Student: The target is a bacterial C4-dicarboxylate ABC transporter substrate-binding protein, possibly just one domain: MPILFGYNVRADMPEEVVYKMVSAFYENREQLAKAEAGFTPLAKDFIGMQVNGIKSAPNVPVHPGLAKFLKEHNAWDDSWTIASN

The starting binder is a nanobody: QVQLQQSGGGLVQAGGSLRLSCAASGRISLTLFTGWFRQAPGKEREFVGGIITLIDDTTYADSVRGRFTISRDDAKATVYLQMNSLKPEDTAVYYCATVYVEIRGGIIRPVEIWGQGTQVTVSS

The two are predicted to dock like this:
């Protein structure tokens, strides 16, 4: 299963926290792959793995923090549903 | 398998202090977040505060900002919630939660785990 960061996080976690968490992982992806080779696929295409995760679970709404991250990276699809508080 | 062990709850008078602990055991490849949530009787669970460990960044709910402080001791794999100036409204069961990344058989996935909960009761 591709990694779906923020997608599996409960909706009661603030948008700001999930956005920062996803962003921190993304920005550090290459350093993480150097320290742990198992992260190499994520470092190659972090954003694509999030997109594929969302597509694989179409009935699960996307956390607003992950949605913000994907919009910022021009990877959001307006057909996807954002979870509400 | 990672587990979270909570400690530090109890009964305290208004204006008092408590420190909650959330200790992780087991092998963790990467911790992304640890934080606290609370649930008072008849209310929905709410976010209290947390830390994003990669960037050492803390966030607090408005209701606790300035009174509660999160710190950590990496050697003990433990995150603390220092609760000062406690009010009766802070009475709840407090849960810690951690989001970490697991790598197994070439699969990378986030895992969310929760502590068992600890009661905090603040009397007038």

Where do they meet?

Tutor: On a largely hydrophobic surface. CDR1 covers target F5, M21, F25 and F39, CDR2 follows the helix bearing target V17, K20 and A24, and CDR3 reaches target I3, E36, G38 and F39. Numbering is sequential along each chain, without an antibody scheme. All structures and binding effects here are computed rather than measured.

Student: Does binding get worse or better with L32F/I52F/D57S/I108R?

Tutor: Worse, most likely. Binder I108 lies against target I3, G38, F39 and L42, whereas arginine only grazes I3. Serine gives up the salt bridge to target K20, while both phenylalanines find hydrophobic partners. Lost packing may contribute, but no replacement is isolated. The starting design remains the current lead.

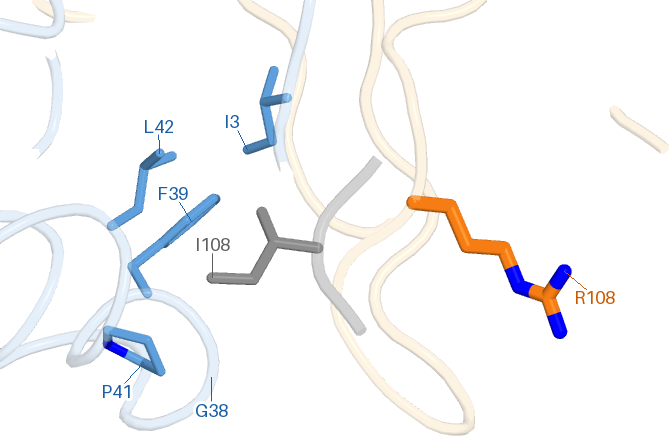
I108R beside target I3, G38, F39 and L42, with the old side chain gray, the new one orange and target residues blue. In every panel, a dashed line is a polar contact in that particular model; the discussion ignores those that don't recur across predictions.

Student: True or false: V99G/Y100F/V101T would cost the binder some binding.

Tutor: True, and the predicted loss is large. Glycine removes the contact with target M21, and threonine trades packing against target F25 and F39 for a hydrogen bond to the target's G6 backbone. Neither aromatic at binder position 100 has a steady partner. The binder also shifts, suggesting that the valines help seat it.

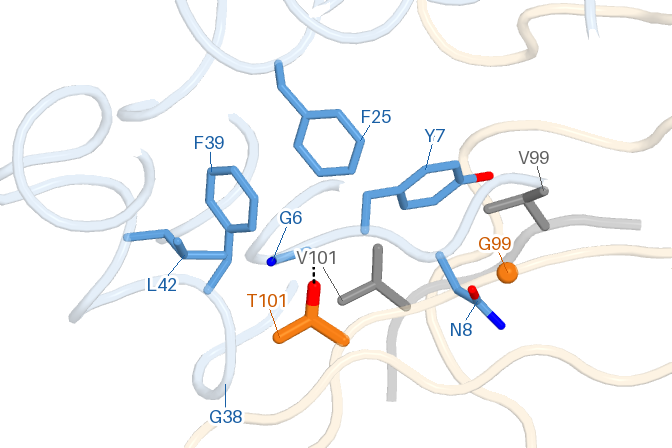
V101T and V99G, with target G6, N8, F25 and F39.

Student: What would you expect from D57E/I103M/I108S?

Tutor: Expect roughly unchanged binding. Glutamate preserves the salt bridge to target K20, and methionine covers target E36, G38 and F39 as isoleucine does. Serine retains only target F39, so the broad packing of binder I108 seems dispensable in this variant. The current lead stays.

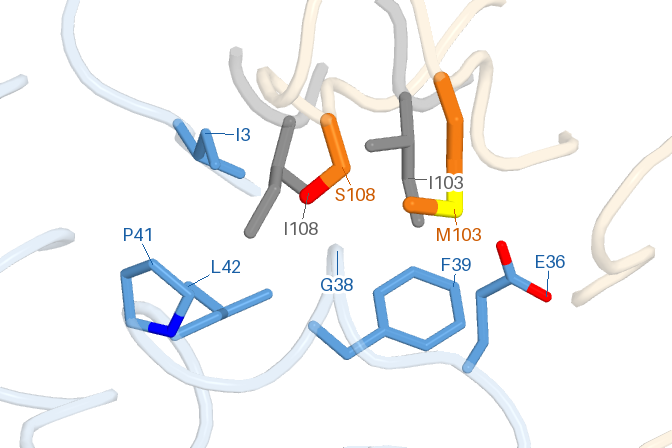
I108S and I103M, with target I3, E36, G38 and F39.

Student: Is L32P/L54M/I103T a gain-of-affinity variant?

Tutor: No, it reduces predicted affinity. Proline at binder position 32 loses target F5, and threonine loses target E36, although methionine adds target F25 and N28. Binder L30 also leaves target F25. Proline restricts the backbone and might disturb CDR1, but its share is uncertain.

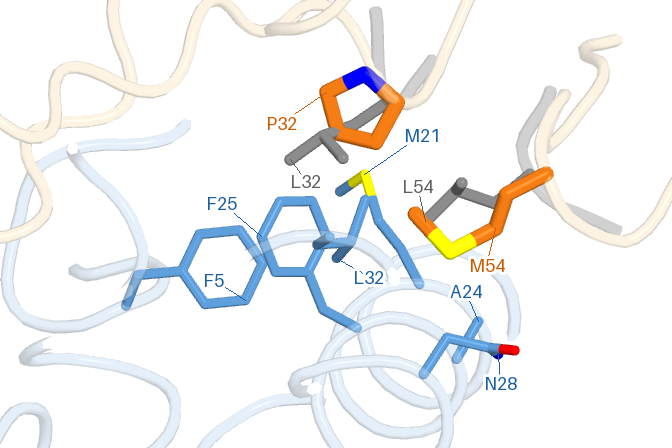
L54M and L32P, with target F5, M21, A24, F25 and N28.

Student: Give me a call on D57G/V101L/I107T: keep, cut, or indifferent?

Tutor: Indifferent; modelled binding is flat. Glycine abandons the salt bridge to target K20, and threonine loses a faint touch on target M1. Leucine keeps valine's partners and adds target F5. Either the bridge matters little, as is common near solvent, or the extra packing compensates.

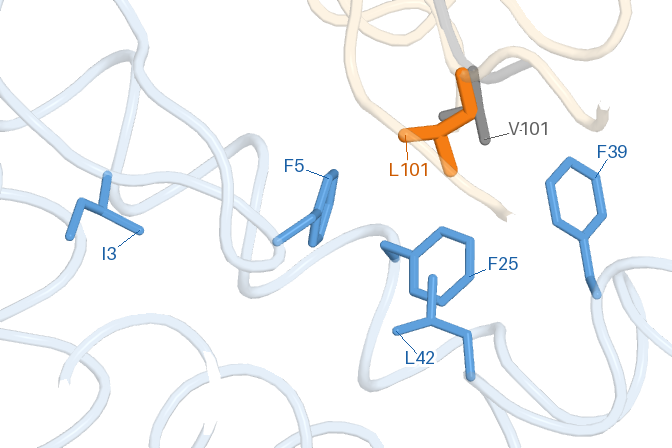
V101L among target I3, F5, F25 and F39.

Student: Could L32F/I103H/I107M boost binding?

Tutor: No, it is predicted to reduce binding. Phenylalanine keeps target M21 and F25 but loses F5. Histidine merely brushes target G38, where isoleucine also covers E36 and F39, and binder position 107 stays marginal. Every variant so far that replaces binder L32 also separates binder L30 from target F25, so leucine may help position its loop.

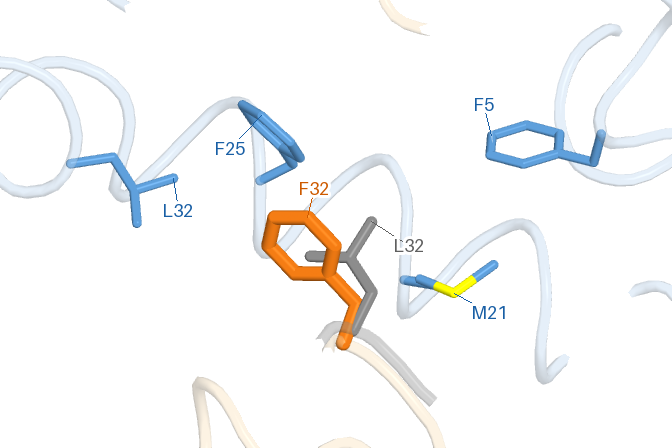
Binder L32F, with target F5, M21, F25 and L32.

Student: Is binding worse or better with L30D/L32Y/L54V/P110I?

Tutor: Far worse, by prediction. The three binder leucines together cover target F5, M21, A24, F25, L32 and F39, and none of their replacements holds a lasting contact. Isoleucine at 110 meets target F5 in place of I3. Aspartate is costly to bury against a hydrophobic patch, which is one plausible cause.

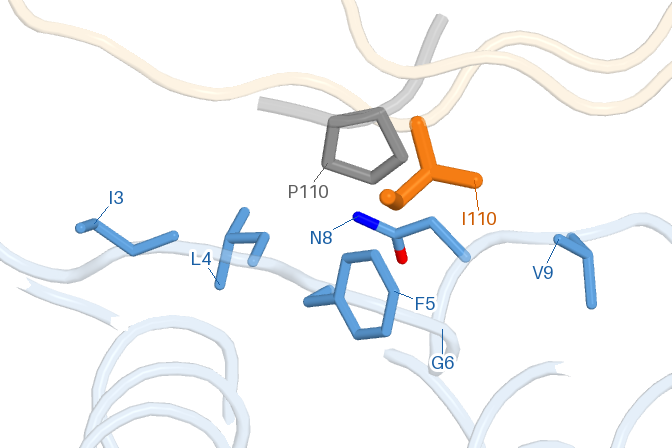
P110I beside target I3, L4, F5 and N8.

Student: True or false: S29I/I52V/E112Q would cost some binding.

Tutor: False; it gains predicted binding and becomes the current lead. Serine at 29 has no stable partner, whereas isoleucine rests on target E36 and F39. Valine keeps target K20 and M21 while releasing V17. Glutamine turns a glancing contact into a hydrogen bond with the backbone of target R10. Either the wider hydrophobic coverage or that bond could explain the gain.

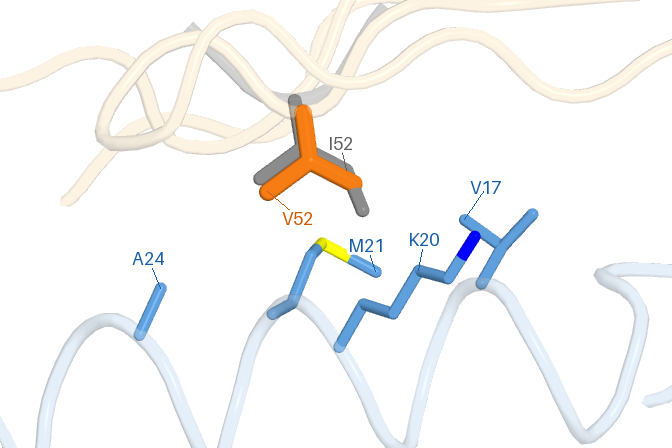
I52V, with target V17, K20, M21 and A24.

Student: What would you expect if I103R/G105R/I108L were applied to that lead?

Tutor: Expect about the same binding, so nothing carries forward. Arginine at 103 exchanges packing on target E36, G38 and F39 for a salt bridge to E36, while arginine at 105 finds no steady partner. Leucine keeps target F39 and gains G38 but drops I3 and L42. These trades may cancel.

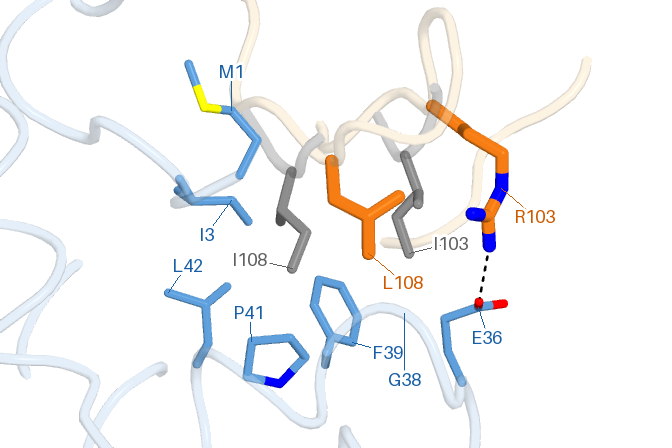
I108L and I103R, with target I3, E36, G38 and F39.

Student: Does I29F/L30T/I108G gain affinity?

Tutor: No, computed affinity falls. Phenylalanine loses target F39, threonine loses target F25, and glycine has no side chain to lay against target I3, F39 and L42. Binder L32 and V101 regain target F25, but apparently that cannot offset the thinner hydrophobic coverage.

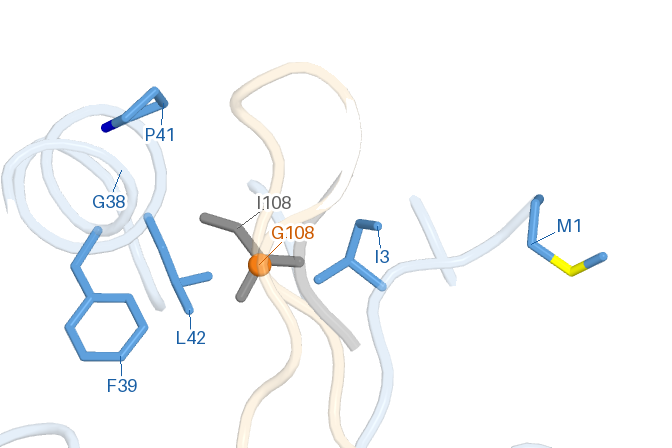
I108G, with target I3, G38, F39 and L42.

Student: Your call on V101I/I103R/I108L/P110M: keep, cut, or indifferent?

Tutor: Keep; predicted binding improves, and this becomes the current lead. Isoleucine at 101 adds target I3 to F39. Methionine retains proline's contacts with target I3 and F5 and the backbone hydrogen bond to target N8, and now packs against N8 too. Arginine again pairs with target E36, and leucine covers target E36, G38 and F39. Those last two replacements are neutral alongside G105R, which points toward V101I or P110M without separating them.

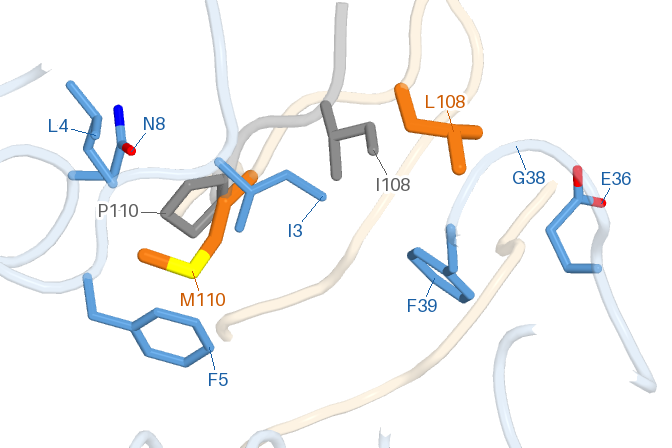
I108L and P110M, with target I3, F5, N8, E36 and F39.

Student: Could I29H/I101L/L108K/M110W strengthen binding?

Tutor: No, a large drop is predicted. Histidine lets go of target E36 and F39, and leucine loses target I3. Tryptophan also leaves target I3, lying instead against L4, F5 and F25, while lysine hydrogen-bonds to the backbone of target G38. Tryptophan may be too bulky here, though the losses at binder positions 29 and 101 could matter as much.

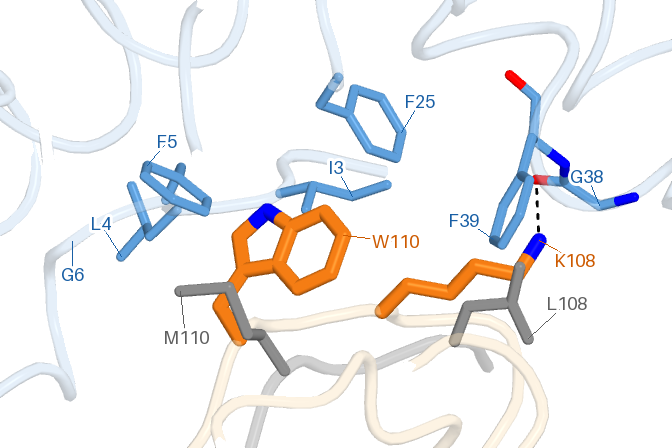
M110W and L108K, with target L4, F5, F25, G38 and F39.

Student: Does D57Q/R103N/L108H/M110K make binding worse or better?

Tutor: Worse, the prediction says. Glutamine and asparagine are uncharged, so the salt bridges to target K20 and E36 disappear, although histidine keeps leucine's packing and hydrogen-bonds to E36. Lysine bonds to the backbone of target Y7 but surrenders methionine's hold on target I3, F5 and N8. The new polar contacts seem insufficient compensation.

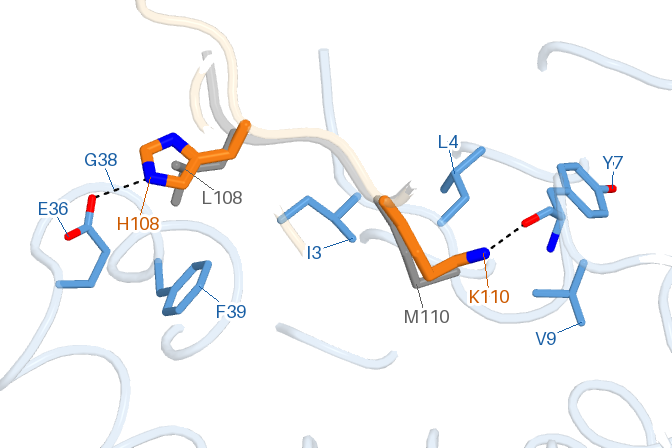
L108H and M110K, with target I3, Y7, E36 and F39.

Student: True or false: L54F/L108M/Q112R would weaken binding.

Tutor: True, modelled binding is weaker. Phenylalanine keeps target A24 and L32 and adds N28, and methionine preserves leucine's partners. Binder Q112 only skims the target in the current lead; arginine forms a salt bridge with target D12 but also presses against the positively charged target R10. Repulsion is a reasonable suspect, though unproven.

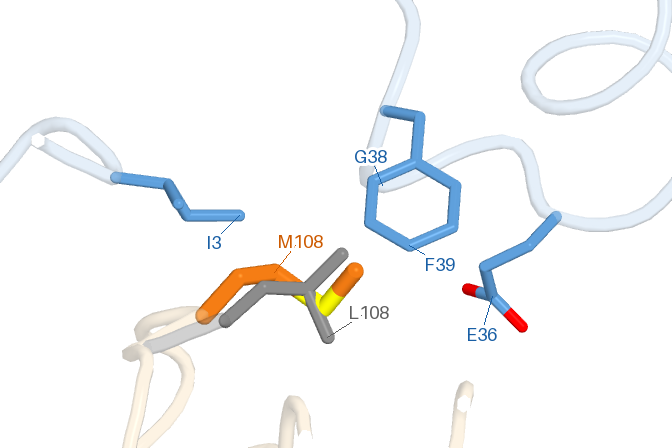
L108M, with target I3, E36, G38 and F39.

Student: What should I expect from T53P/I107R/M110L?

Tutor: Expect little change, leaving the current lead in place. Binder position 53 has no persistent contact either way, and arginine lies against target M1 as isoleucine does. Leucine reproduces methionine's contacts with target I3, F5 and N8, including the backbone hydrogen bond, so a similarly sized hydrophobic residue appears acceptable.

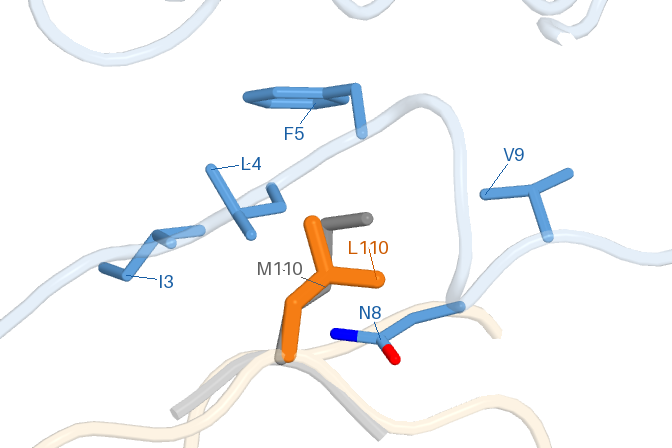
M110L beside target I3, F5 and N8.

Student: Is L54I/V99E/L108R/M110L a gain in affinity?

Tutor: No, predicted affinity declines. Glutamate still sits against target V9 and M21, putting a charge on hydrophobic side chains, which is probably unfavorable. Isoleucine trades target L32 for F25 and N28, and arginine forms a salt bridge with target E36. Leucine at 110 now holds only target F5, so its fit seems to depend on the accompanying replacements.

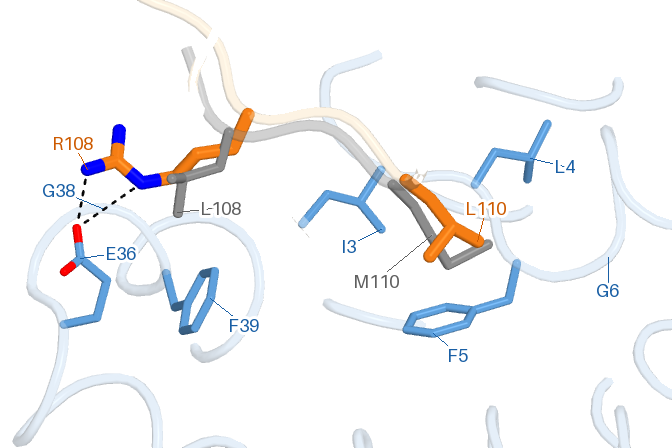
L108R and M110L, with target I3, F5, E36, G38 and F39.

Student: Keep, cut, or indifferent on L30V/T58E/L108I?

Tutor: Cut; computed binding worsens. The shorter valine keeps target F39 but no longer reaches target F25 or L32. Glutamate loses a slight touch on target K20, and isoleucine swaps target E36 for I3. Every variant replacing binder L30 fares worse, suggesting that leucine's reach matters, though it is never changed alone.

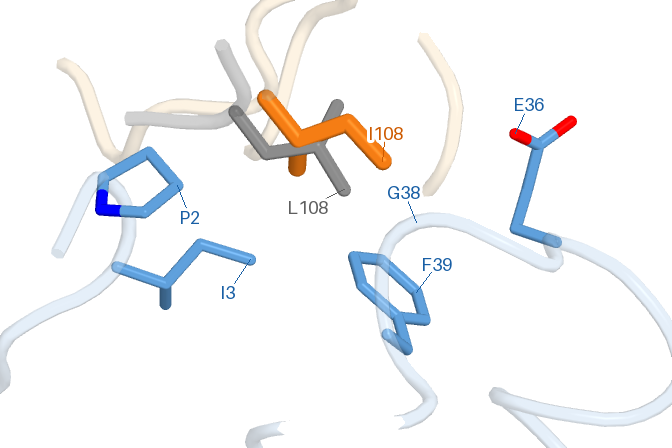
L108I, with target I3, E36, G38 and F39.

Student: Which design comes out best overall?

Tutor: The one carrying S29I/I52V/V101I/I103R/I108L/P110M/E112Q. It is predicted to bind far better than the start, and its interface is modelled with confidence: QVQLQQSGGGLVQAGGSLRLSCAASGRIILTLFTGWFRQAPGKEREFVGGIVTLIDDTTYADSVRGRFTISRDDAKATVYLQMNSLKPEDTAVYYCATVYIERRGGILRMVQIWGQGTQVTVSS

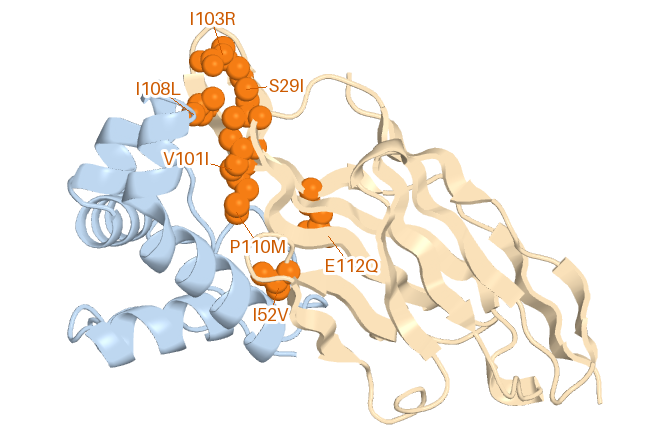
The final complex, with the target pale blue, the binder pale orange and side chains that differ from the start as orange spheres.

Student: What does this target want from a binder?

Tutor: The predictions favor broad coverage by medium-sized hydrophobic side chains. Binder I29, L30, I101 and L108 surround target F39, with L30 also reaching target F25. Binder L32 and M110 meet target F5, and position 110, where leucine can also serve, makes a backbone hydrogen bond to target N8. Binder F33, V52 and V99 cover target M21, binder L54 and I55 cover target A24, and framework F37 and F47 lie along target D12 to V17.

Opposite charges complete the interface: binder R45 with target D12, binder D57 with target K20, and binder R103 with target E36. Binder positions 57, 103 and 108 tolerate several side chains, while uncharged glutamine at 112 seems to suit the neighborhood of target R10.

Since replacements always come in groups, the cautions are inferences. The predictions argue against shortening binder L30, putting an aromatic or proline at binder position 32, or stripping hydrophobic side chains from 99 and 101. They also disfavor charge at binder positions 30, 99 and 110, rings at 29, tryptophan at 110 and arginine at 112. A new hydrogen bond or salt bridge is no assurance of better predicted binding when hydrophobic packing is lost alongside it.